# Shaping a nanobody against a phosphohydrolase

Target phosphohydrolase: MEVDPRILLGNMRLVNPLAFLVSDVDFNVAIKALSRLPRYSGQTKKPFYVAEHEVKLYRRVPKHLRRAALLHDTSEGFGLLDIPNPVKRAINGYSDLEKTMLRVIFQSVNEPWDHMVELEQYDRRICADEMLQVFDEPWKAKFWEPLGGVKVDFWGQRRCETELRKLFVKEGLLRV

Starting nanobody, numbered sequentially along its chain: EVQLVESGGGLVQAGGSLRLSCVASGITSGMKLMAWYRQPPGNERDWVATIGRRGAIYADSVKGRFTVSRDNAKNTLYLQMNSLEPEDTATYYCWDYDLGIWGQGTLVTVSS

This is the structural model for those sequences.
């Protein structure tokens, strides 16, 4: 049986996540989606959106990693929702699909893929800063050592869109 | 306006102990989620410990040697450091998660 994997995005275009193209990249769509998508599968004590995570990570990475920080979760903006690592490792090919889409996104703006690899340590560590603030009993989970100097504000959707869009424009990823 | 002021740093021989304090001054709603960080000379700030309402968690490098505690009536955060080693040499900072502010730091030097 043939499966049609295309999904409808907020710009009213059908996109195939299994065959994602540079022409499919639309950061206005991604910014809006990331401002509505919860971190930690929505299990936090208050709503905490992927867009705030990206802004806070941007503020804590070296300058050369700032564009990568804004791009690294944009696959979630195009329908490839993040799933917990233990489950993801049990699903054959999902991580490869995520990376394939992200490589297309990085290519669309000429961002070196090596920056995604280098970003990984910061992304893992900022999760520790976040977990300490967004859960009541964070010490029941294992996490990396925090980066420090990260305050979670639990921004609402409008604030997330405004702040994330500002950075996309500042970094030349989106035109005014 | 709230400020965080650390104290208790100094020079100590390896194997020794120090107790650091972090006092919140100004009008505050209390110290709810607090942390200690440290910055070795020429390096980035490293996490040491975090204390919240229901407990504390420590970096692996300090577990069993350091204890964080607090006295909410005095708006004071403490770090008891035992069995100090030369690699514990750093400026120690407190961080208030709710206010998003750092203290000014207190220098700890551990000599061999």
């Amino acid at each position: 049986m043939e499966v049609d994997p295309r999904i409808l995005l907020g710009n009213m275009r059908l996109v195939n996540p299994l065959a994602f193209l540079v022409s499919d990249v639309d950061f206005n769509v991604a910014i809006k989606a990331l401002s509505r998508l919860p971190r930690y599968s929505g299990q936090t004590k208050k709503p905490f959106y992927v867009a705030e995570h990206e802004v806070k990570l941007y503020r804590r990475v070296p300058k050369h990693l700032r564009r990568a920080a804004l791009l690294h979760d944009t696959s979630e903006g195009f329908g490839l929702l993040d799933i917990p690592n233990p489950v993801k490792r049990a699903i054959n090919g999902y991580s490869d699909l995520e990376k394939t889409m992200l490589r297309v996104i990085f290519q669309s703006v000429n961002e070196p893929w090596d920056h995604m690899v280098e970003l990984e340590q910061y992304d893992r560590r900022i999760c520790a800063d976040e977990m300490l603030q967004v859960f009541d009993e964070p010490w029941k989970a294992k996490f990396w050592e925090p980066l420090g100097g990260v305050k979670v504000d639990f921004w609402g959707q409008r604030r997330c869109e405004t702040e994330l869009r500002k950075l996309f424009v500042k970094e030349g990823l989106l035109r005014v | 306006e709230v400020q965080l002021v650390e104290s208790g740093g100094g020079l100590v021989q390896a194997g020794g102990s120090l107790r650091l304090s972090c006092v919140a001054s100004g009008i505050t709603s209390g110290m709810k989620l607090m942390a200690w960080y440290r910055q070795p000379p020429g390096n980035e700030r490293d996490w040491v410990a975090t204390i919240g309402r229901r407990g504390a968690i420590y970096a692996d490098s300090v577990k069993g040697r350091f204890t964080v505690s607090r006295d909410n009536a005095k708006n004071t955060l403490y770090l008891q450091m035992n069995s100090l080693e030369p690699e514990d040499t750093a400026t120690y900072y407190c961080w208030d998660y709710d206010l998003g502010i750092w203290g000014q730091g207190t220098l700890v030097t551990v000599s061999s």

All structures and effects on binding here are computed predictions, presumably reasonable guesses but not measurements.

## CDR1 and CDR2

Round 1. Does the binder attach better after L33→F in CDR1 and R54→S in CDR2?

Result: Yes, it is predicted to attach better, and both substitutions enter the working design. Position 33 shifts its packing from target Q133 to P138, while S54 replaces a salt bridge to target E137 with hydrogen bonds, one involving backbone. Binder E44 also gains a salt bridge to target R125. Neither substitution can be credited alone.

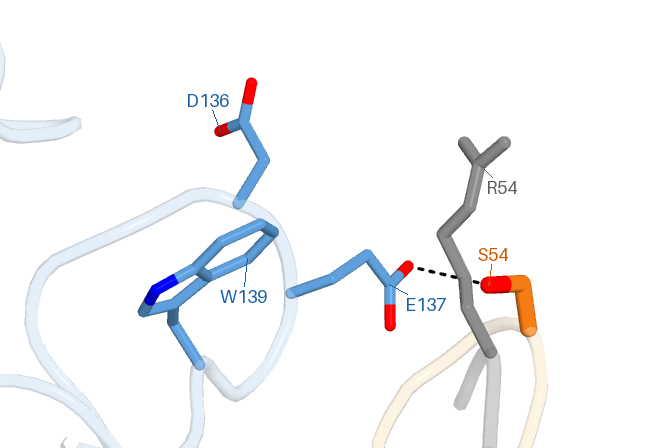
R54→S beside target D136, E137 and W139, with the old side chain gray, the new one orange and target residues blue. Dashes in these pictures mark polar contacts in a single prediction; only those that persist from model to model count as bonds in the text.

Round 2. Would I57→Y in CDR2 be worth keeping?

Result: No, predicted binding declines sharply. I57 rests against target P138, W139 and K140, whereas the variant cannot be placed reliably. The larger aromatic side chain may not fit against this loop.

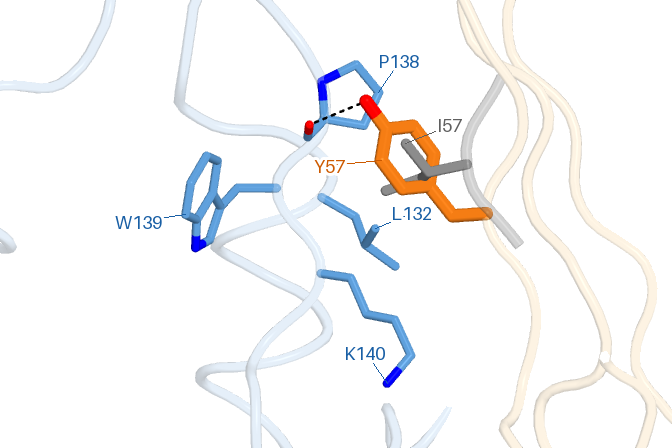
I57→Y near target L132, P138, W139 and K140.

## CDR2 and CDR3

Round 3. Would G52→L in CDR2 with Y97→A in CDR3 be a step backward?

Result: Yes, modelled binding worsens greatly. G52 grazes target E137 and P138, and Y97 lies against target Q133. No dependable bound arrangement emerges for the variant. Crowding at 52 or lost packing at 97 could be responsible.

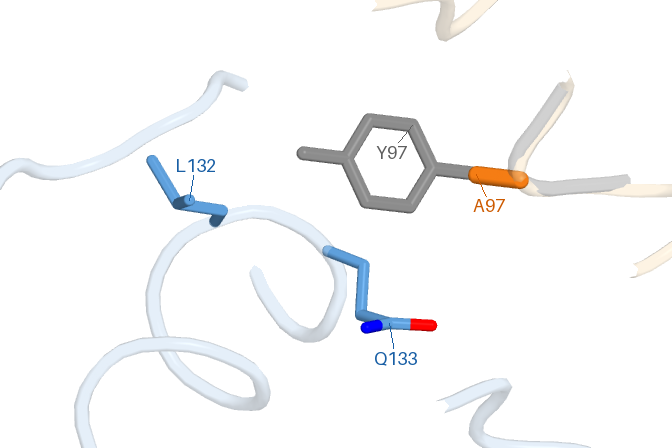
Y97→A, overlaid on the earlier pose, beside target L132 and Q133.

Round 4. How does predicted affinity change with I57→H and Y97→D?

Result: It falls steeply, and the binder's placement becomes uncertain. More polar side chains may be poor replacements for the packing of I57 on the target's P138 loop and of Y97 on target Q133.

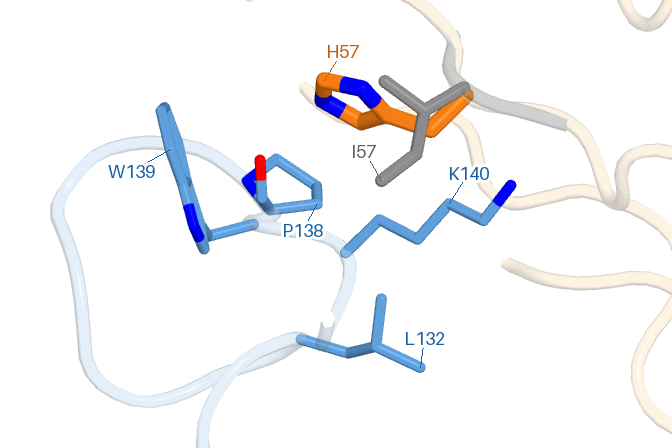
I57→H, overlaid on the earlier pose, with target L132, P138, W139 and K140.

Round 5. Do T50→V and S54→R in CDR2 help the binder attach?

Result: No, it is predicted to attach far less well. Position 50 leaves target P138 for L132, W139 and F143. R54 regains its salt bridge to target E137 in place of serine's hydrogen bonds, but binder R53 loses its own, suggesting that the arginines compete. Binder W95 also loses its packing on target K151.

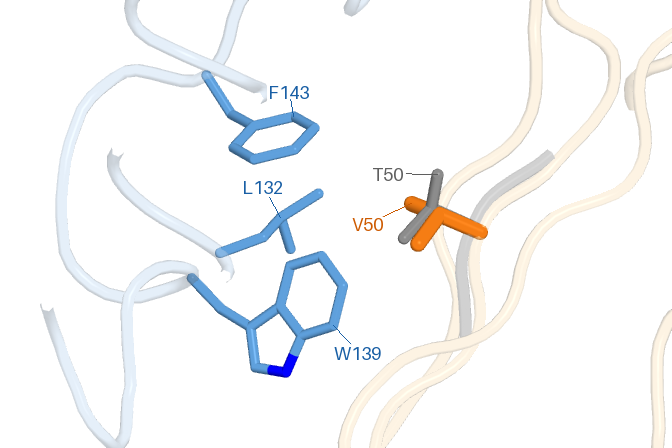
T50→V near target L132, W139 and F143, with the old binder overlaid on the new pose.

Round 6. If G55→Y in CDR2 and W95→N in CDR3 were adopted, would they be worth keeping?

Result: No, expected binding drops heavily, with no reliable pose. G55 only brushes target E137, but W95 spreads across target G149, V150 and K151. Asparagine probably cannot replace that broad ring, although the tyrosine may also do harm.

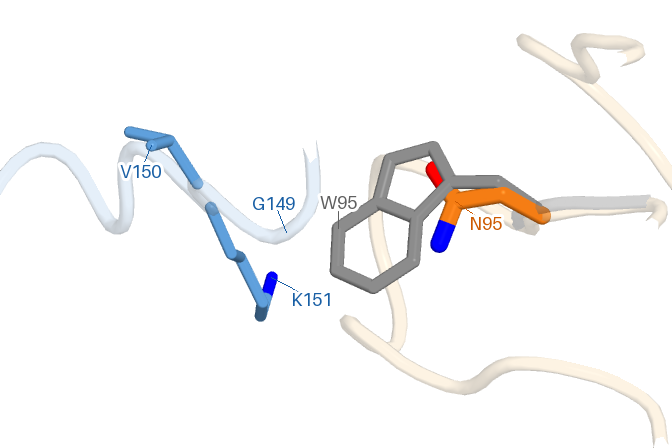
W95→N, overlaid on the earlier pose, beside target G149, V150 and K151.

Round 7. Would I57→L and A59→E in CDR2 set the binder back?

Result: Yes, predicted binding worsens. L57 still meets target P138, W139 and K140. A59 scarcely reaches target K140, while E59 brings a negative charge near target E145, a plausible source of repulsion. Binder Y58 gains a backbone hydrogen bond to target K140, but binder R53 loses its salt bridge to target E137.

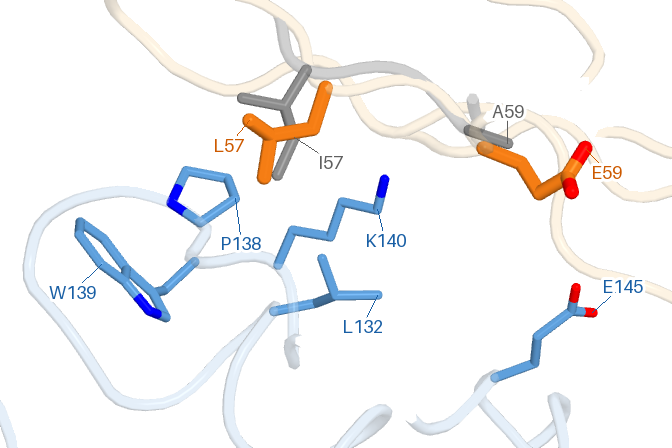
I57→L and A59→E with target L132, P138, W139, K140 and E145.

Round 8. What happens to predicted affinity with G52→M and Y97→Q?

Result: It falls a long way, and no convincing complex emerges. Methionine adds bulk where glycine skims target E137 and P138, and glutamine removes the ring that meets target Q133. Either could matter.

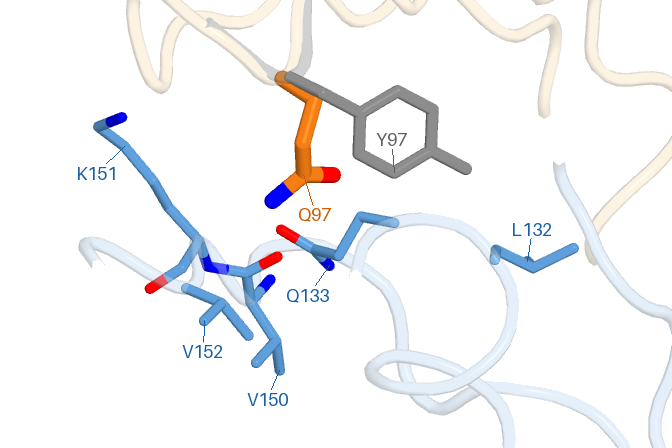
Y97→Q, overlaid on the earlier pose, with target L132, Q133, V150, K151 and V152.

Round 9. Does the binder attach better with Y97→Q alone?

Result: No, it is predicted to attach much less well, again without a trustworthy pose. This substitution is damaging even without M52. Glutamine can form hydrogen bonds, so the missing feature is probably tyrosine's flat ring against target Q133.

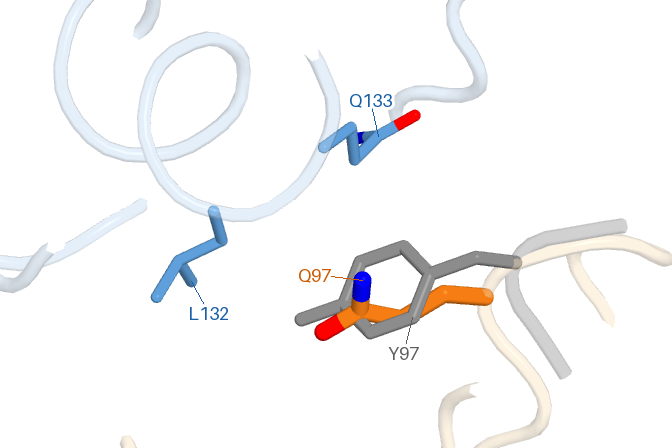
Y97→Q beside target L132 and Q133.

Round 10. Would S54→L with I57→F be worth adopting?

Result: No, computed binding declines severely, leaving the placement unresolved. Leucine lacks serine's hydroxyl for bonding to target E137. Phenylalanine, like tyrosine and histidine earlier, puts a ring where isoleucine meets target P138, W139 and K140, and may fit poorly there.

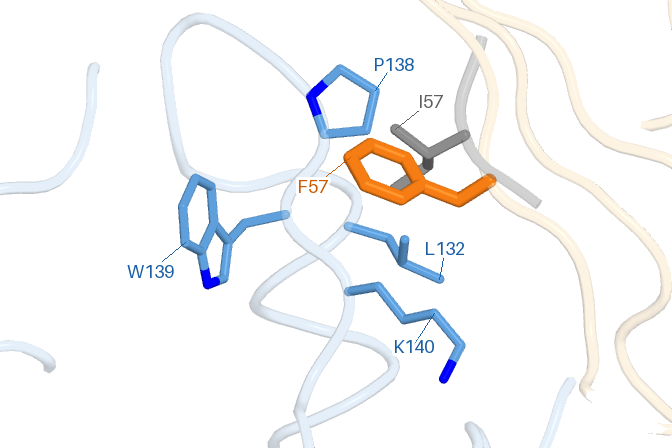
I57→F near target L132, P138, W139 and K140.

## CDR1 and the target helix

Round 11. Would F33→H be a step backward?

Result: No, it is a predicted step forward, and H33 joins S54 in the working design. F33 leans on target P138, whereas H33 rests against target Q133 and hydrogen-bonds to the backbone of target L132. Histidine appears to suit this site by combining a flat ring with a polar nitrogen.

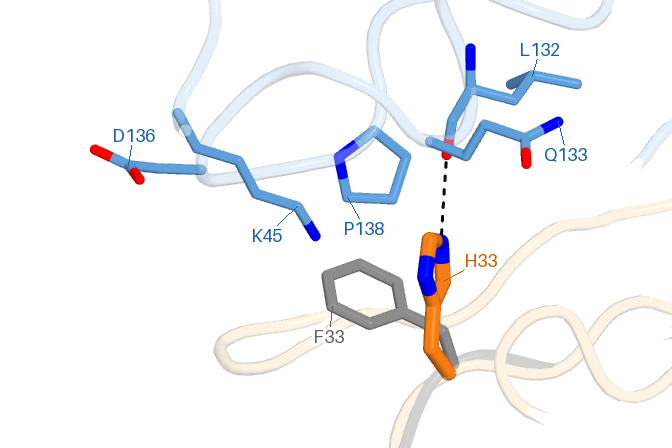
F33→H among target K45, L132, Q133, D136 and P138.

## Around target E137 and K151

Round 12. How does predicted affinity respond to R53→V in CDR2 and G100→E in CDR3?

Result: It falls, and the binder sits differently. R53's salt bridge and backbone hydrogen bond to target E137 give way to a backbone hydrogen bond between V53 and target D114. Position 100 trades a glancing contact with target K151 for packing and a salt bridge with target K99. These new contacts apparently do not compensate.

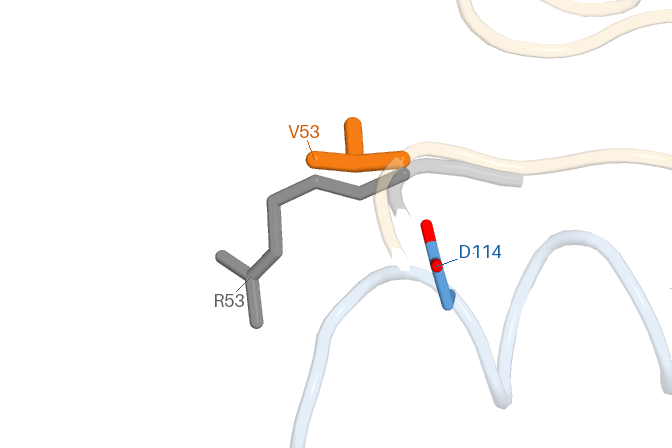
R53→V near target D114, with the old binder overlaid on the new pose.

Round 13. Does D98→Y in CDR3 make the binder attach better?

Result: No, it is predicted to attach about as before, so D98 stays. Both residues make a backbone hydrogen bond to target K151, which may explain why the side chain matters little. Binder W95 loses its packing on target V150.

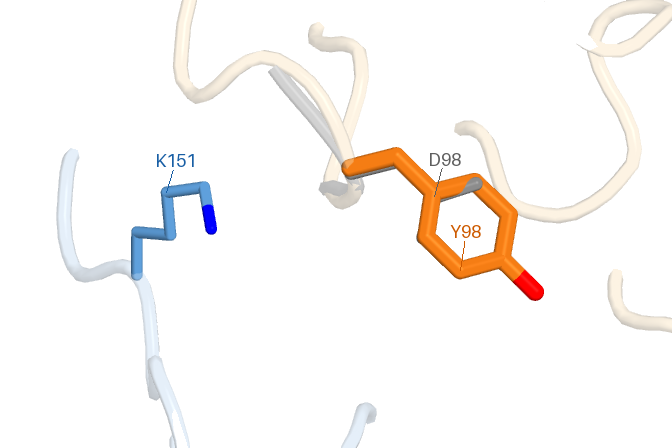
D98→Y beside target K151.

Round 14. Would G52→N and G100→E be worth keeping?

Result: No, modelled binding declines greatly. N52 packs more closely on target P138 than glycine does, but binder R53 and S54 lose their hydrogen bonds to target E137. E100 now lies against target K151, near the like charge of target D153. A disturbed CDR2 and repulsion are both plausible causes.

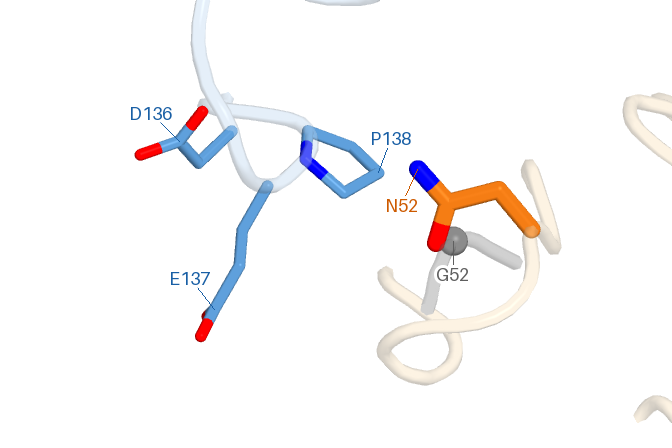
G52→N with target D136, E137 and P138.

## CDR3 side chains

Round 15. Would Y97→G set the binder back?

Result: Yes, predicted binding worsens sharply, and the pose is uncertain. Glycine leaves no side chain to meet target Q133, supporting the inference that tyrosine's packing matters.

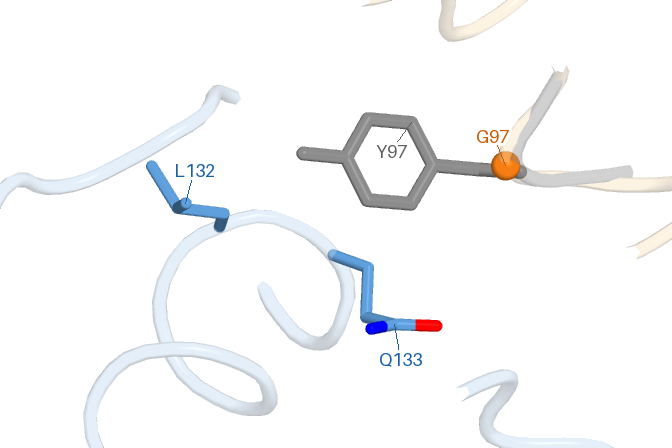
Y97→G, overlaid on the earlier pose, beside target L132 and Q133.

Round 16. What does L99→F do to predicted affinity?

Result: It holds steady, and the working design keeps L99. Both side chains hardly reach target K151, so the ring seems to add little.

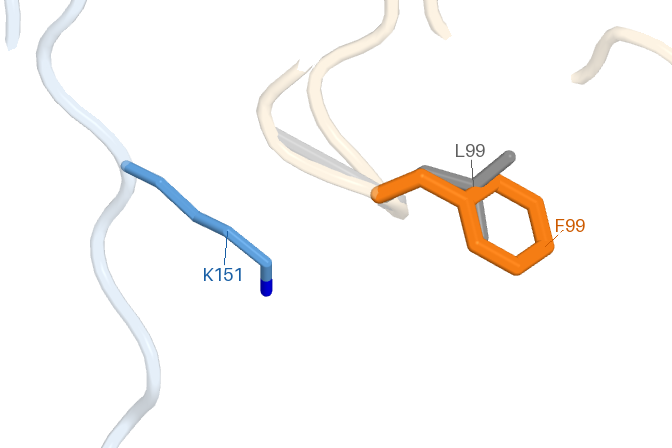
L99→F near target K151.

## The whole interface

The best design carries L33→H and R54→S. It is predicted to bind far better than the starting nanobody, with a confidently modelled interface.

Final sequence: EVQLVESGGGLVQAGGSLRLSCVASGITSGMKHMAWYRQPPGNERDWVATIGRSGAIYADSVKGRFTVSRDNAKNTLYLQMNSLEPEDTATYYCWDYDLGIWGQGTLVTVSS

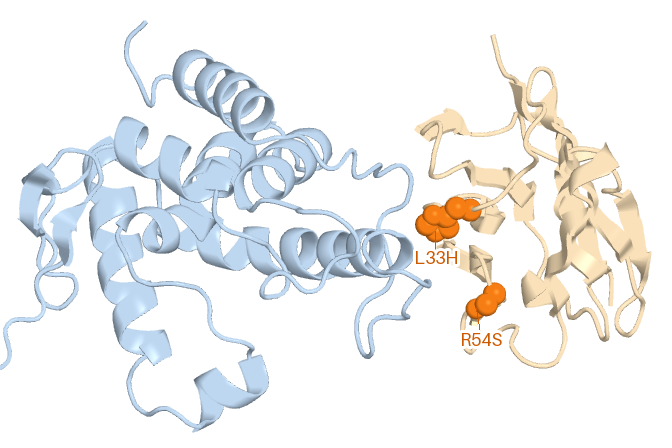
The final complex, with the target pale blue, the binder pale orange and the side chains from L33→H and R54→S as orange spheres.

At the target helix, the predictions favor histidine at binder position 33, bonding to target L132, and tyrosine at 97, packing against target Q133. Along the target loop from E137 to K140, they favor a branched aliphatic binder I57. Paired substitutions also suggest keeping binder G52 small, R53 positive, S54 able to hydrogen-bond, and W95 broad enough to cover target G149 to K151.

The binder's framework, untested here, adds aromatic packing through Y37, W47 and W102, and salt bridges from E44 and D60 to target R125 and K140, respectively. Binder positions 98 and 99 each accept an aromatic residue without predicted gain.

The predictions argue against removing the ring at binder position 97 or adding one at 57. More tentatively, they disfavor bulk at 52 and negative charges at 59 or 100, near target E145 and D153.